Fitting a nanobody to a SnoaL-like domain

How does a binder hold on to a site that is part oil and part polar backbone? On this SnoaL-like domain protein from Shimia, a helical stretch presents aromatic rings and a leucine beside a loop carrying proline and asparagine, with strand residues nearby. A partner has to cover the greasy surfaces without crowding them, and without stranding polar groups that would otherwise bond to water.

The target sequence is: MLSSMTAFFAAWSETDAAKRADALESTMAETFSYCDPNAAESIGDLETLNSYIGLFIQYAPGATAAVVNCSATQGHHRVTVAFRMADGSEKLGQYFVELDAEGRVTRMVGFAGLGEPE

The starting nanobody is: QVQLQESGGGLVQAGGSLRLSCAASGRTSRIVTVGWFRQAPGKEREFVAAILLRLDLSYDADSVKGRFAISRDNAKNTVYLQMNSLKPEDTAVYYCAAAPQIVPAIDREEYDYWGQGTQVTVSS

Predicted starting complex, target first:
């Protein structure tokens, strides 16, 4: 059960940058990497991650992100996330997630969609 | 290398409509953000609208909200600016710009690639 993922994705609808920073600090390990298809490079610091999420919120005000499924193999997690836009539309994605011994995120890799077979 | 080419500008009467196109060529799969800016004579280039291509999410300047709409085709190689209810103060050269990441929409210095511009003239 990944309470850190619930907190992480709650940050994607938090418009107050300071509250968002606090949430990320409690969720991310001191050393971490984050990437997804919309970032040019992987992100390894809280200030950059907070700003990146803030830019998403600027383009998608009122959107929420929620974990809708999770599975694990020896500490390697696959997390399915639903991004629900203010107009009611929904986009699904998946994240590969690694945690430290305290349950904080050390690595996140985001993927668009569910990886349907071709 | 990404190249951008605007088209669709021209002369139109106040209240009319135009649709601008921004065609991208080269390494287009790297483009994440596309924006439209405009520059009237003697003024600084100002933000009009931007779109996140993969997410199909957009952000409009207050001065054009409700009148202009940015969109993209399904191939994501062409971005459009639909301009309705045009006013003489919309007269400007319109520029398409692109960045390989999500950027603050209004900050023109964050965009890496720029087109040559297309003239829009709105007569009274």
């Amino acid at each position: 059960m990944l309470s850190s993922m619930t907190a992480f994705f709650a940050a994607w609808s938090e418009t107050d940058a300071a509250k968002r920073a606090d949430a990320l600090e409690s969720t991310m390990a001191e050393t971490f990497s984050y990437c997804d298809p919309n970032a040019a490079e992987s992100i390894g610091d809280l200030e950059t991650l907070n700003s990146y999420i803030g830019l998403f919120i600027q383009y998608a005000p009122g959107a929420t992100a929620a974990v809708v499924n999770c599975s694990a193999t020896q500490g390697h997690h696959r997390v399915t996330v639903a991004f629900r836009m203010a107009d009611g539309s929904e986009k699904l994605g998946q994240y590969f997630v690694e945690l430290d011994a305290e349950g904080r995120v050390t690595r996140m890799v985001g993927f668009a969609g569910l990886g349907e077979p071709e | 290398q990404v190249q951008l080419q605007e088209s669709g500008g021209g002369l139109v009467q106040a209240g009319g409509s135009l649709r601008l196109s921004c065609a991208a060529s080269g390494r287009t799969s790297r483009i994440v953000t596309v924006g439209w800016f405009r520059q009237a004579p003697g003024k600084e280039r100002e933000f009009v609208a931007a779109i996140l291509l993969r997410l199909d999410l957009s952000y409009d300047a207050d001065s054009v909200k409700g009148r202009f709409a940015i969109s993209r085709d399904n191939a994501k190689n062409t971005v459009y600016l639909q301009m309705n209810s045009l006013k003489p103060e919309d007269t400007a050269v319109y520029y398409c710009a692109a960045a390989p990441q999500i950027v603050p929409a209004i900050d023109r210095e964050e965009y890496d690639y720029w087109g040559q511009g297309t003239q829009v003239t709105v007569s009274s």

Residues are numbered sequentially along each chain, not by an antibody scheme. All edits are to the binder, and each variant is built on the running best and compared with it. Every structure and outcome here is computed, and none has been confirmed by experiment.

Q: In the binder's CDR3 loop, I102 rests against target N38, Y52, L55 and Y59. How does I102Y change affinity for the target?

A: It probably lowers it a great deal, according to the prediction. The variant cannot be placed reliably, so its contacts are unknown. Tyrosine may be too bulky or polar for this spot between loop and helix.

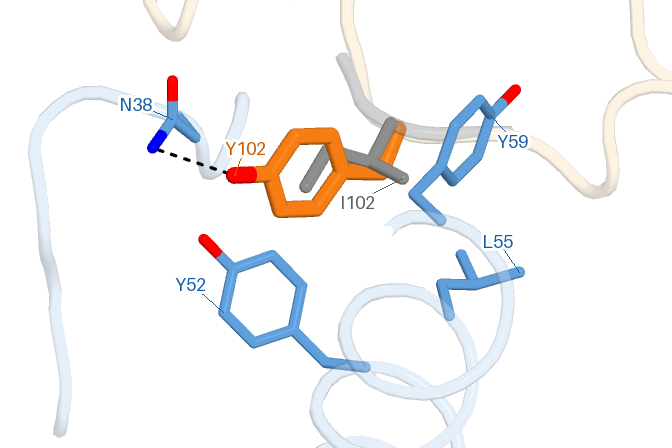
I102Y is shown with the old side chain in gray, the new one in orange, and target N38, Y52, L55 and Y59 in blue. Only one of the repeated predictions is pictured each time, with dashes for its possible hydrogen bonds; only those that persist from model to model count as bonds in the text.

Q: Binder V32 in CDR1 touches target N38, and binder A105 in CDR3 touches target Y59. Is there any binding penalty from V32H with A105L?

A: Yes, a large predicted penalty, and no dependable pose emerges. Both side chains grow, so either could be crowding the interface.

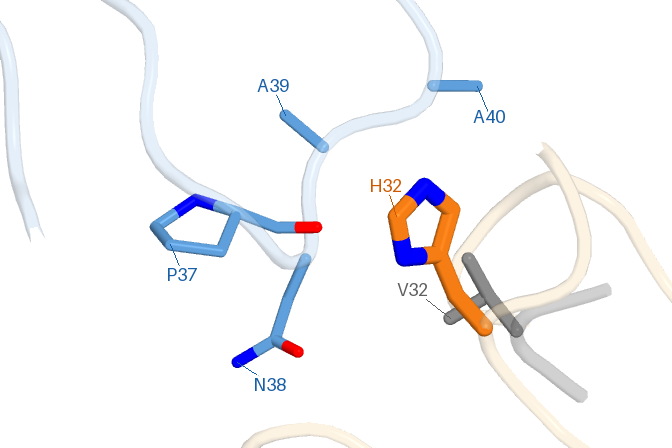
V32H is shown beside target P37, N38, A39 and A40.

Q: In CDR3, P100 grazes target A40, while its neighbor Q101 lies against that same alanine. Should we keep or toss P100Y with Q101L, binding-wise?

A: Toss, since modelled binding gets much worse. The binder's placement is uncertain. Losing proline's rigidity or glutamine's polar tip might unsettle the loop.

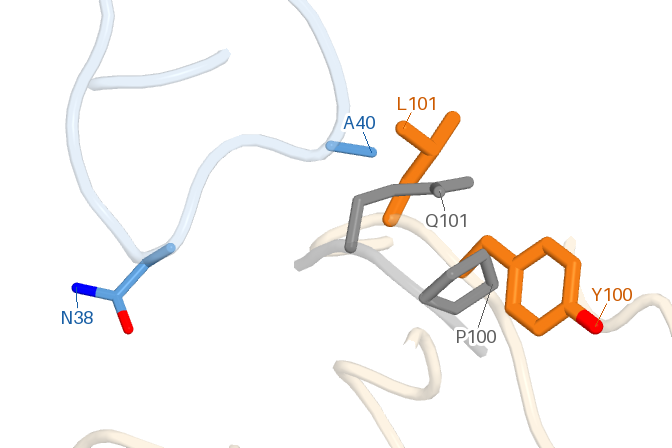
P100Y and Q101L are shown with target N38 and A40.

Q: Binder L52 in CDR2 leans on target Y59, and binder I102 meets target N38, Y52, L55 and Y59. What happens to binding with L52Y and I102L?

A: It is predicted to fall sharply. With two edits and no trustworthy structure, this variant cannot tell us which is responsible.

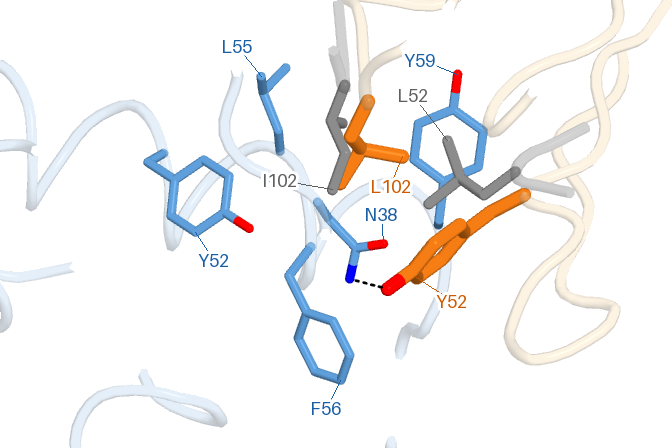
I102L and L52Y are shown among target N38, Y52, L55, F56 and Y59.

Q: Binder L52 and A105 both contact target Y59. What's the binding outcome of L52F with A105H?

A: A large predicted reduction, again without a reliable pose. Perhaps there is too little room for extra rings around the target tyrosine.

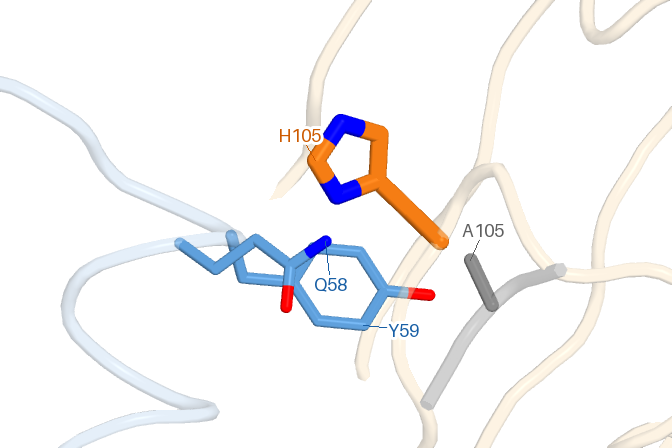
A105H is shown next to target Q58 and Y59.

Q: Binder Y111, late in CDR3, only brushes target Y59. What's the verdict on Y111R: tighter, looser or the same?

A: Much looser in the model, with no clear placement. So faint a contact hardly explains this, though the tyrosine might help support the shape of CDR3.

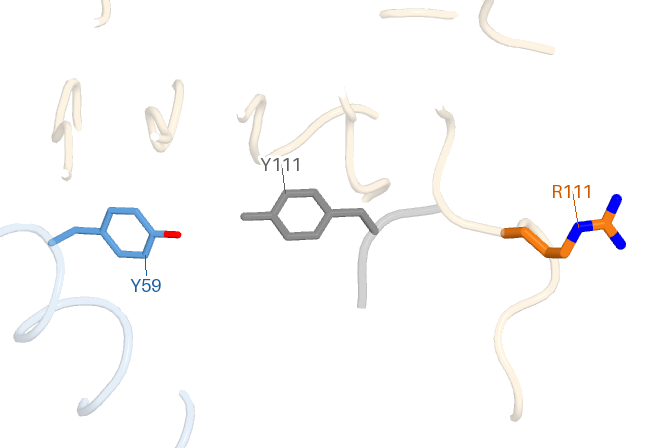
Y111R, laid onto the earlier design's pose, is shown with target Y59.

Q: In CDR2, binder L57 touches target A60, and the binder's own Y59 touches target Q58 and Y59. How do L57V and Y59L change affinity?

A: They are expected to raise it, and this variant replaces the starting design as the running best. Binder V57 meets target Y59, A60 and M85. Binder L59 keeps target Y59 but gives up target Q58, and binder L55 leaves target N38. Smaller nonpolar side chains may let CDR2 settle more snugly, though neither edit can be credited alone.

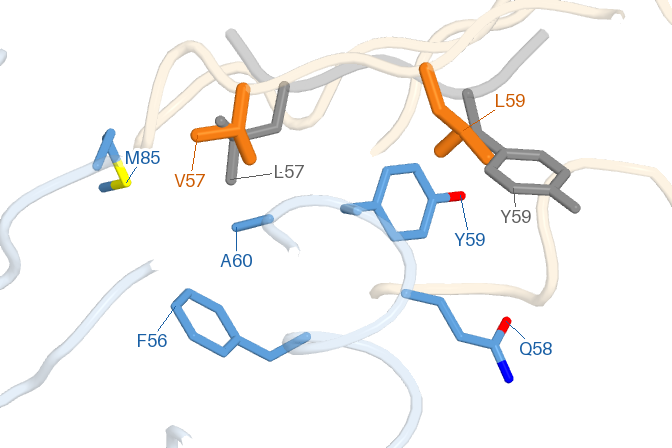
L57V and Y59L are shown with target F56, Q58, Y59, A60 and M85.

Q: In the running best, binder I102 contacts target N38, Y52, L55 and Y59, and shares a backbone-to-backbone hydrogen bond with that asparagine. Any binding penalty from I102L alone?

A: None. It is a predicted bonus, and it carries forward. Leucine keeps those contacts and adds target F56, while binder T33 comes against target Y59. Leucine is the same size as isoleucine but branches farther from the backbone, which may suit this hollow better. The earlier loss with L52Y and I102L now points toward L52Y, although the background also differed.

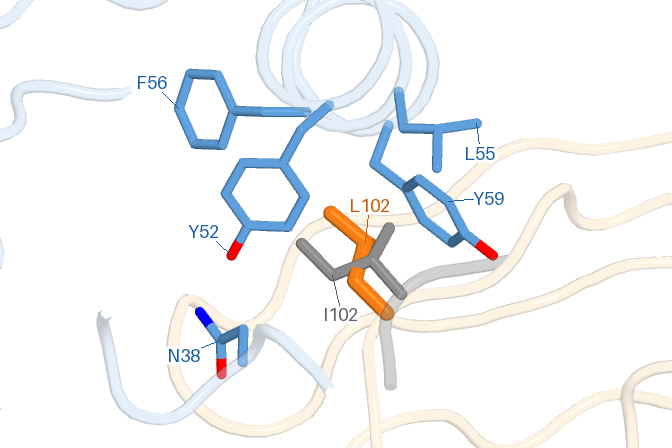
I102L is shown among target N38, Y52, L55, F56 and Y59.

Q: Binder L102 now sits against target N38, Y52, L55, F56 and Y59. Do we keep or toss L102Y?

A: Toss, as computed binding worsens greatly. Tyrosine retains the backbone bond and adds a hydrogen bond to target N38, but loses target F56 and Y59. Binder Q101 picks up target A39, while binder T33 and R54 lose their packing against target Y59 and P37, respectively. The new bond apparently cannot repay the poorer nonpolar fit, in keeping with I102Y.

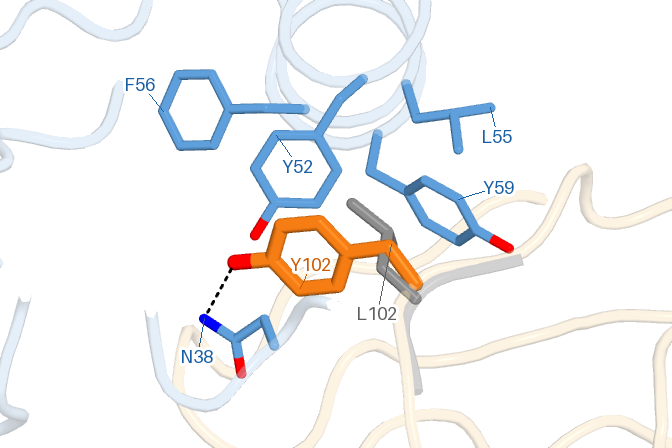
L102Y is shown with target N38, Y52, L55, F56 and Y59.

Q: Binder Q101 lies against target A40. What happens to binding with Q101L alone?

A: The prediction drops steeply. Leucine still touches target A40, so the contacts don't explain the loss. Glutamine may simply be better suited to a partly wet edge of the interface.

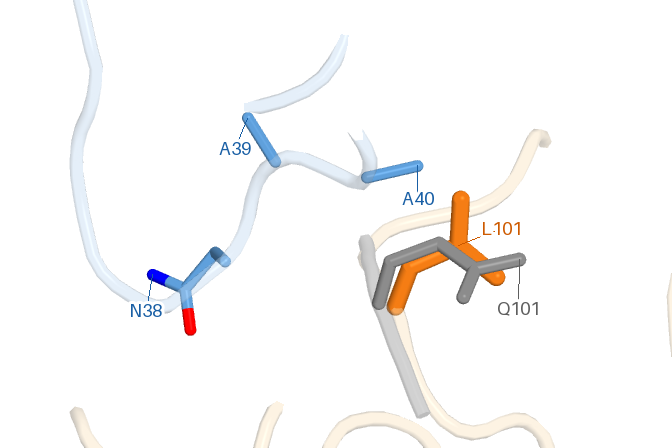
Q101L is shown beside target N38, A39 and A40.

Q: In CDR3, P104 rests on target L55, and binder Y111 skims target Y59. What's the binding outcome of P104A with Y111E?

A: A large computed reduction, with no pose firm enough to interpret. Removing either ring could loosen the loop, and the added charge might also cost something.

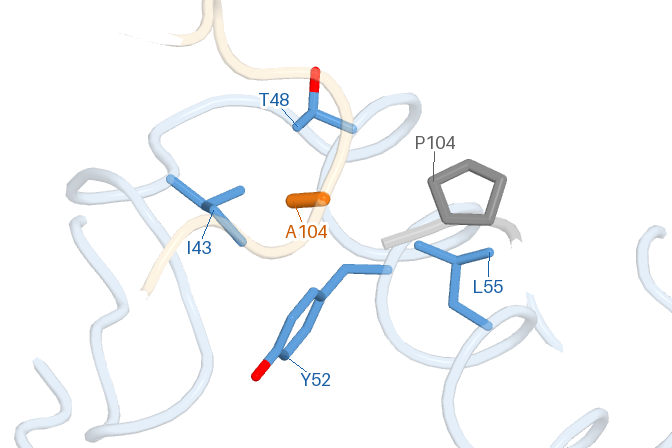
P104A, laid onto the earlier design's pose, is shown with target I43, T48, Y52 and L55.

Q: Binder A105 sits against target Y59, which binder Y111 just reaches. Is binding tighter, looser or the same with A105S and Y111N?

A: Far looser, by prediction. Binder S105 only grazes target Q58 and binder N111 has no lasting contact, although binder R54 gains target A112. Less cover for target Y59 is a plausible cause.

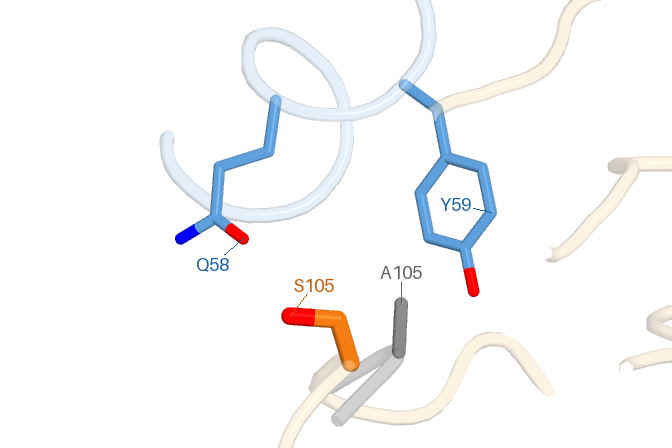
A105S is shown near target Q58 and Y59.

Q: Binder T33 in CDR1 touches target Y59, and binder L55 in CDR2 now meets target F56, M85 and K91. How do T33V and L55M change affinity?

A: The model suggests they raise it, and both join the running best. Binder V33 stays on target Y59, while binder M55 keeps leucine's partners and adds target F83. Valine swaps a hydroxyl for a methyl beside an aromatic ring, and flexible methionine reaches farther toward the strands. Either or both could account for the gain.

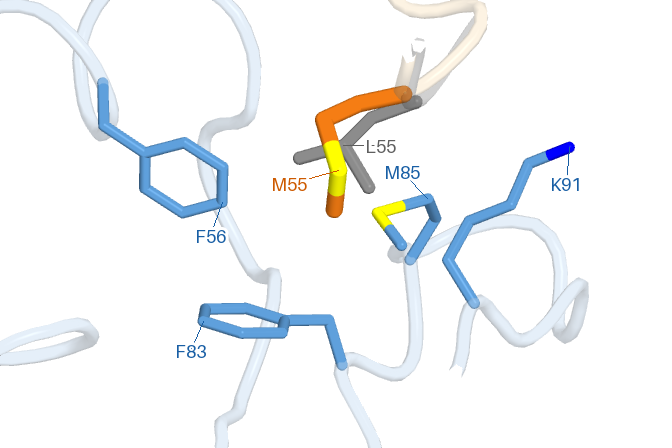
L55M is shown with target F56, F83, M85 and K91.

Q: Binder P104 contacts target L55, and binder A105 contacts target Y59. Any binding penalty from P104I with A105F?

A: Yes, a heavy one is predicted. Binder F105 lies against target Y59 and makes a backbone hydrogen bond to it, but binder I104 only brushes target L55 and Y59. Lost proline packing or added bulk may outweigh the new bond.

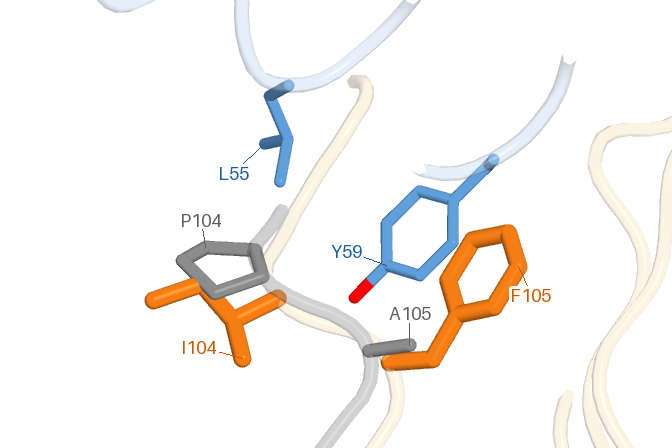
P104I and A105F are shown with target L55 and Y59.

Q: Binder L59 leans on target Y59, and binder V103 in CDR3 makes a backbone hydrogen bond to that same tyrosine. Keep or toss L59N with V103Y?

A: Toss, because predicted binding is much weaker. Binder N59 still touches target Y59, but binder Y103 loses the hydrogen bond and only skims target L55 and Y59. A new salt bridge from binder D56 to target K91 does not rescue the variant. The larger ring may shift CDR3, or asparagine may be a poorer partner for the target's ring.

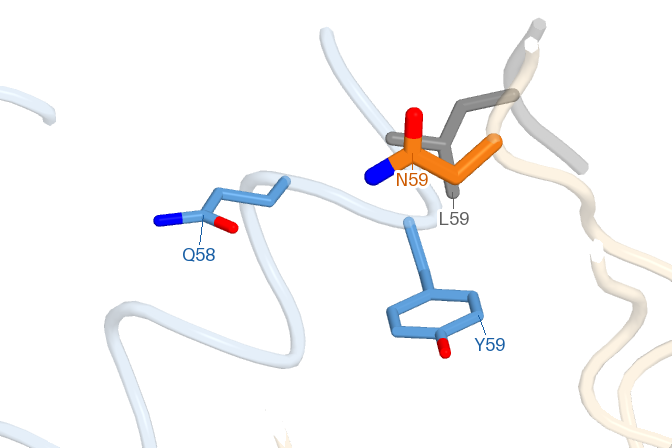
L59N is shown beside target Q58 and Y59.

The best design overall carries T33V, L55M, L57V, Y59L and I102L. It is predicted to bind far better than the start, with a confidently modelled interface.

Its sequence is: QVQLQESGGGLVQAGGSLRLSCAASGRTSRIVVVGWFRQAPGKEREFVAAILLRMDVSLDADSVKGRFAISRDNAKNTVYLQMNSLKPEDTAVYYCAAAPQLVPAIDREEYDYWGQGTQVTVSS

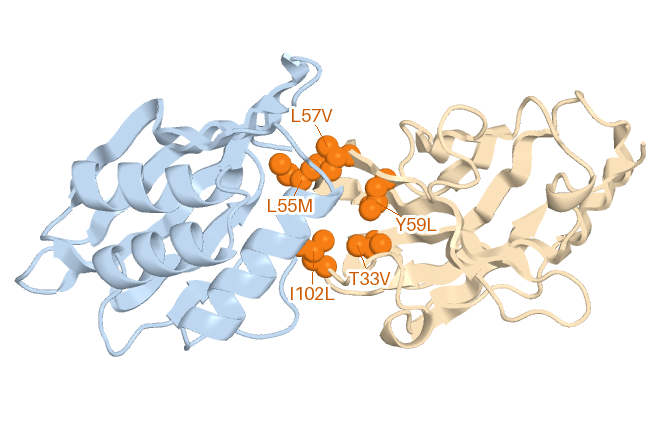
The final complex is shown with the target in pale blue, the binder in pale orange, and side chains that differ from the start as orange spheres.

So what does this target want? The predictions favor modestly sized nonpolar side chains around target Y59, supplied by binder V33, L52, V57, L59 and A105. At binder position 102 they prefer leucine, which fits against target Y52, L55, F56 and Y59. At binder position 55, methionine reaches target F83 and its neighbors, though it was only tried alongside T33V. Backbone hydrogen bonds from binder L102 to target N38 and from binder V103 to target Y59 complete this core.

The predictions also favor keeping binder Q101 and Y111, despite their limited contacts, and less certainly binder P104. They argue against tyrosine at binder position 102 and, on the evidence of paired edits only, against bulkier residues at binder positions 32, 52, 100, 103 and 105. Above all, they discourage trading close nonpolar packing for an extra hydrogen bond or salt bridge.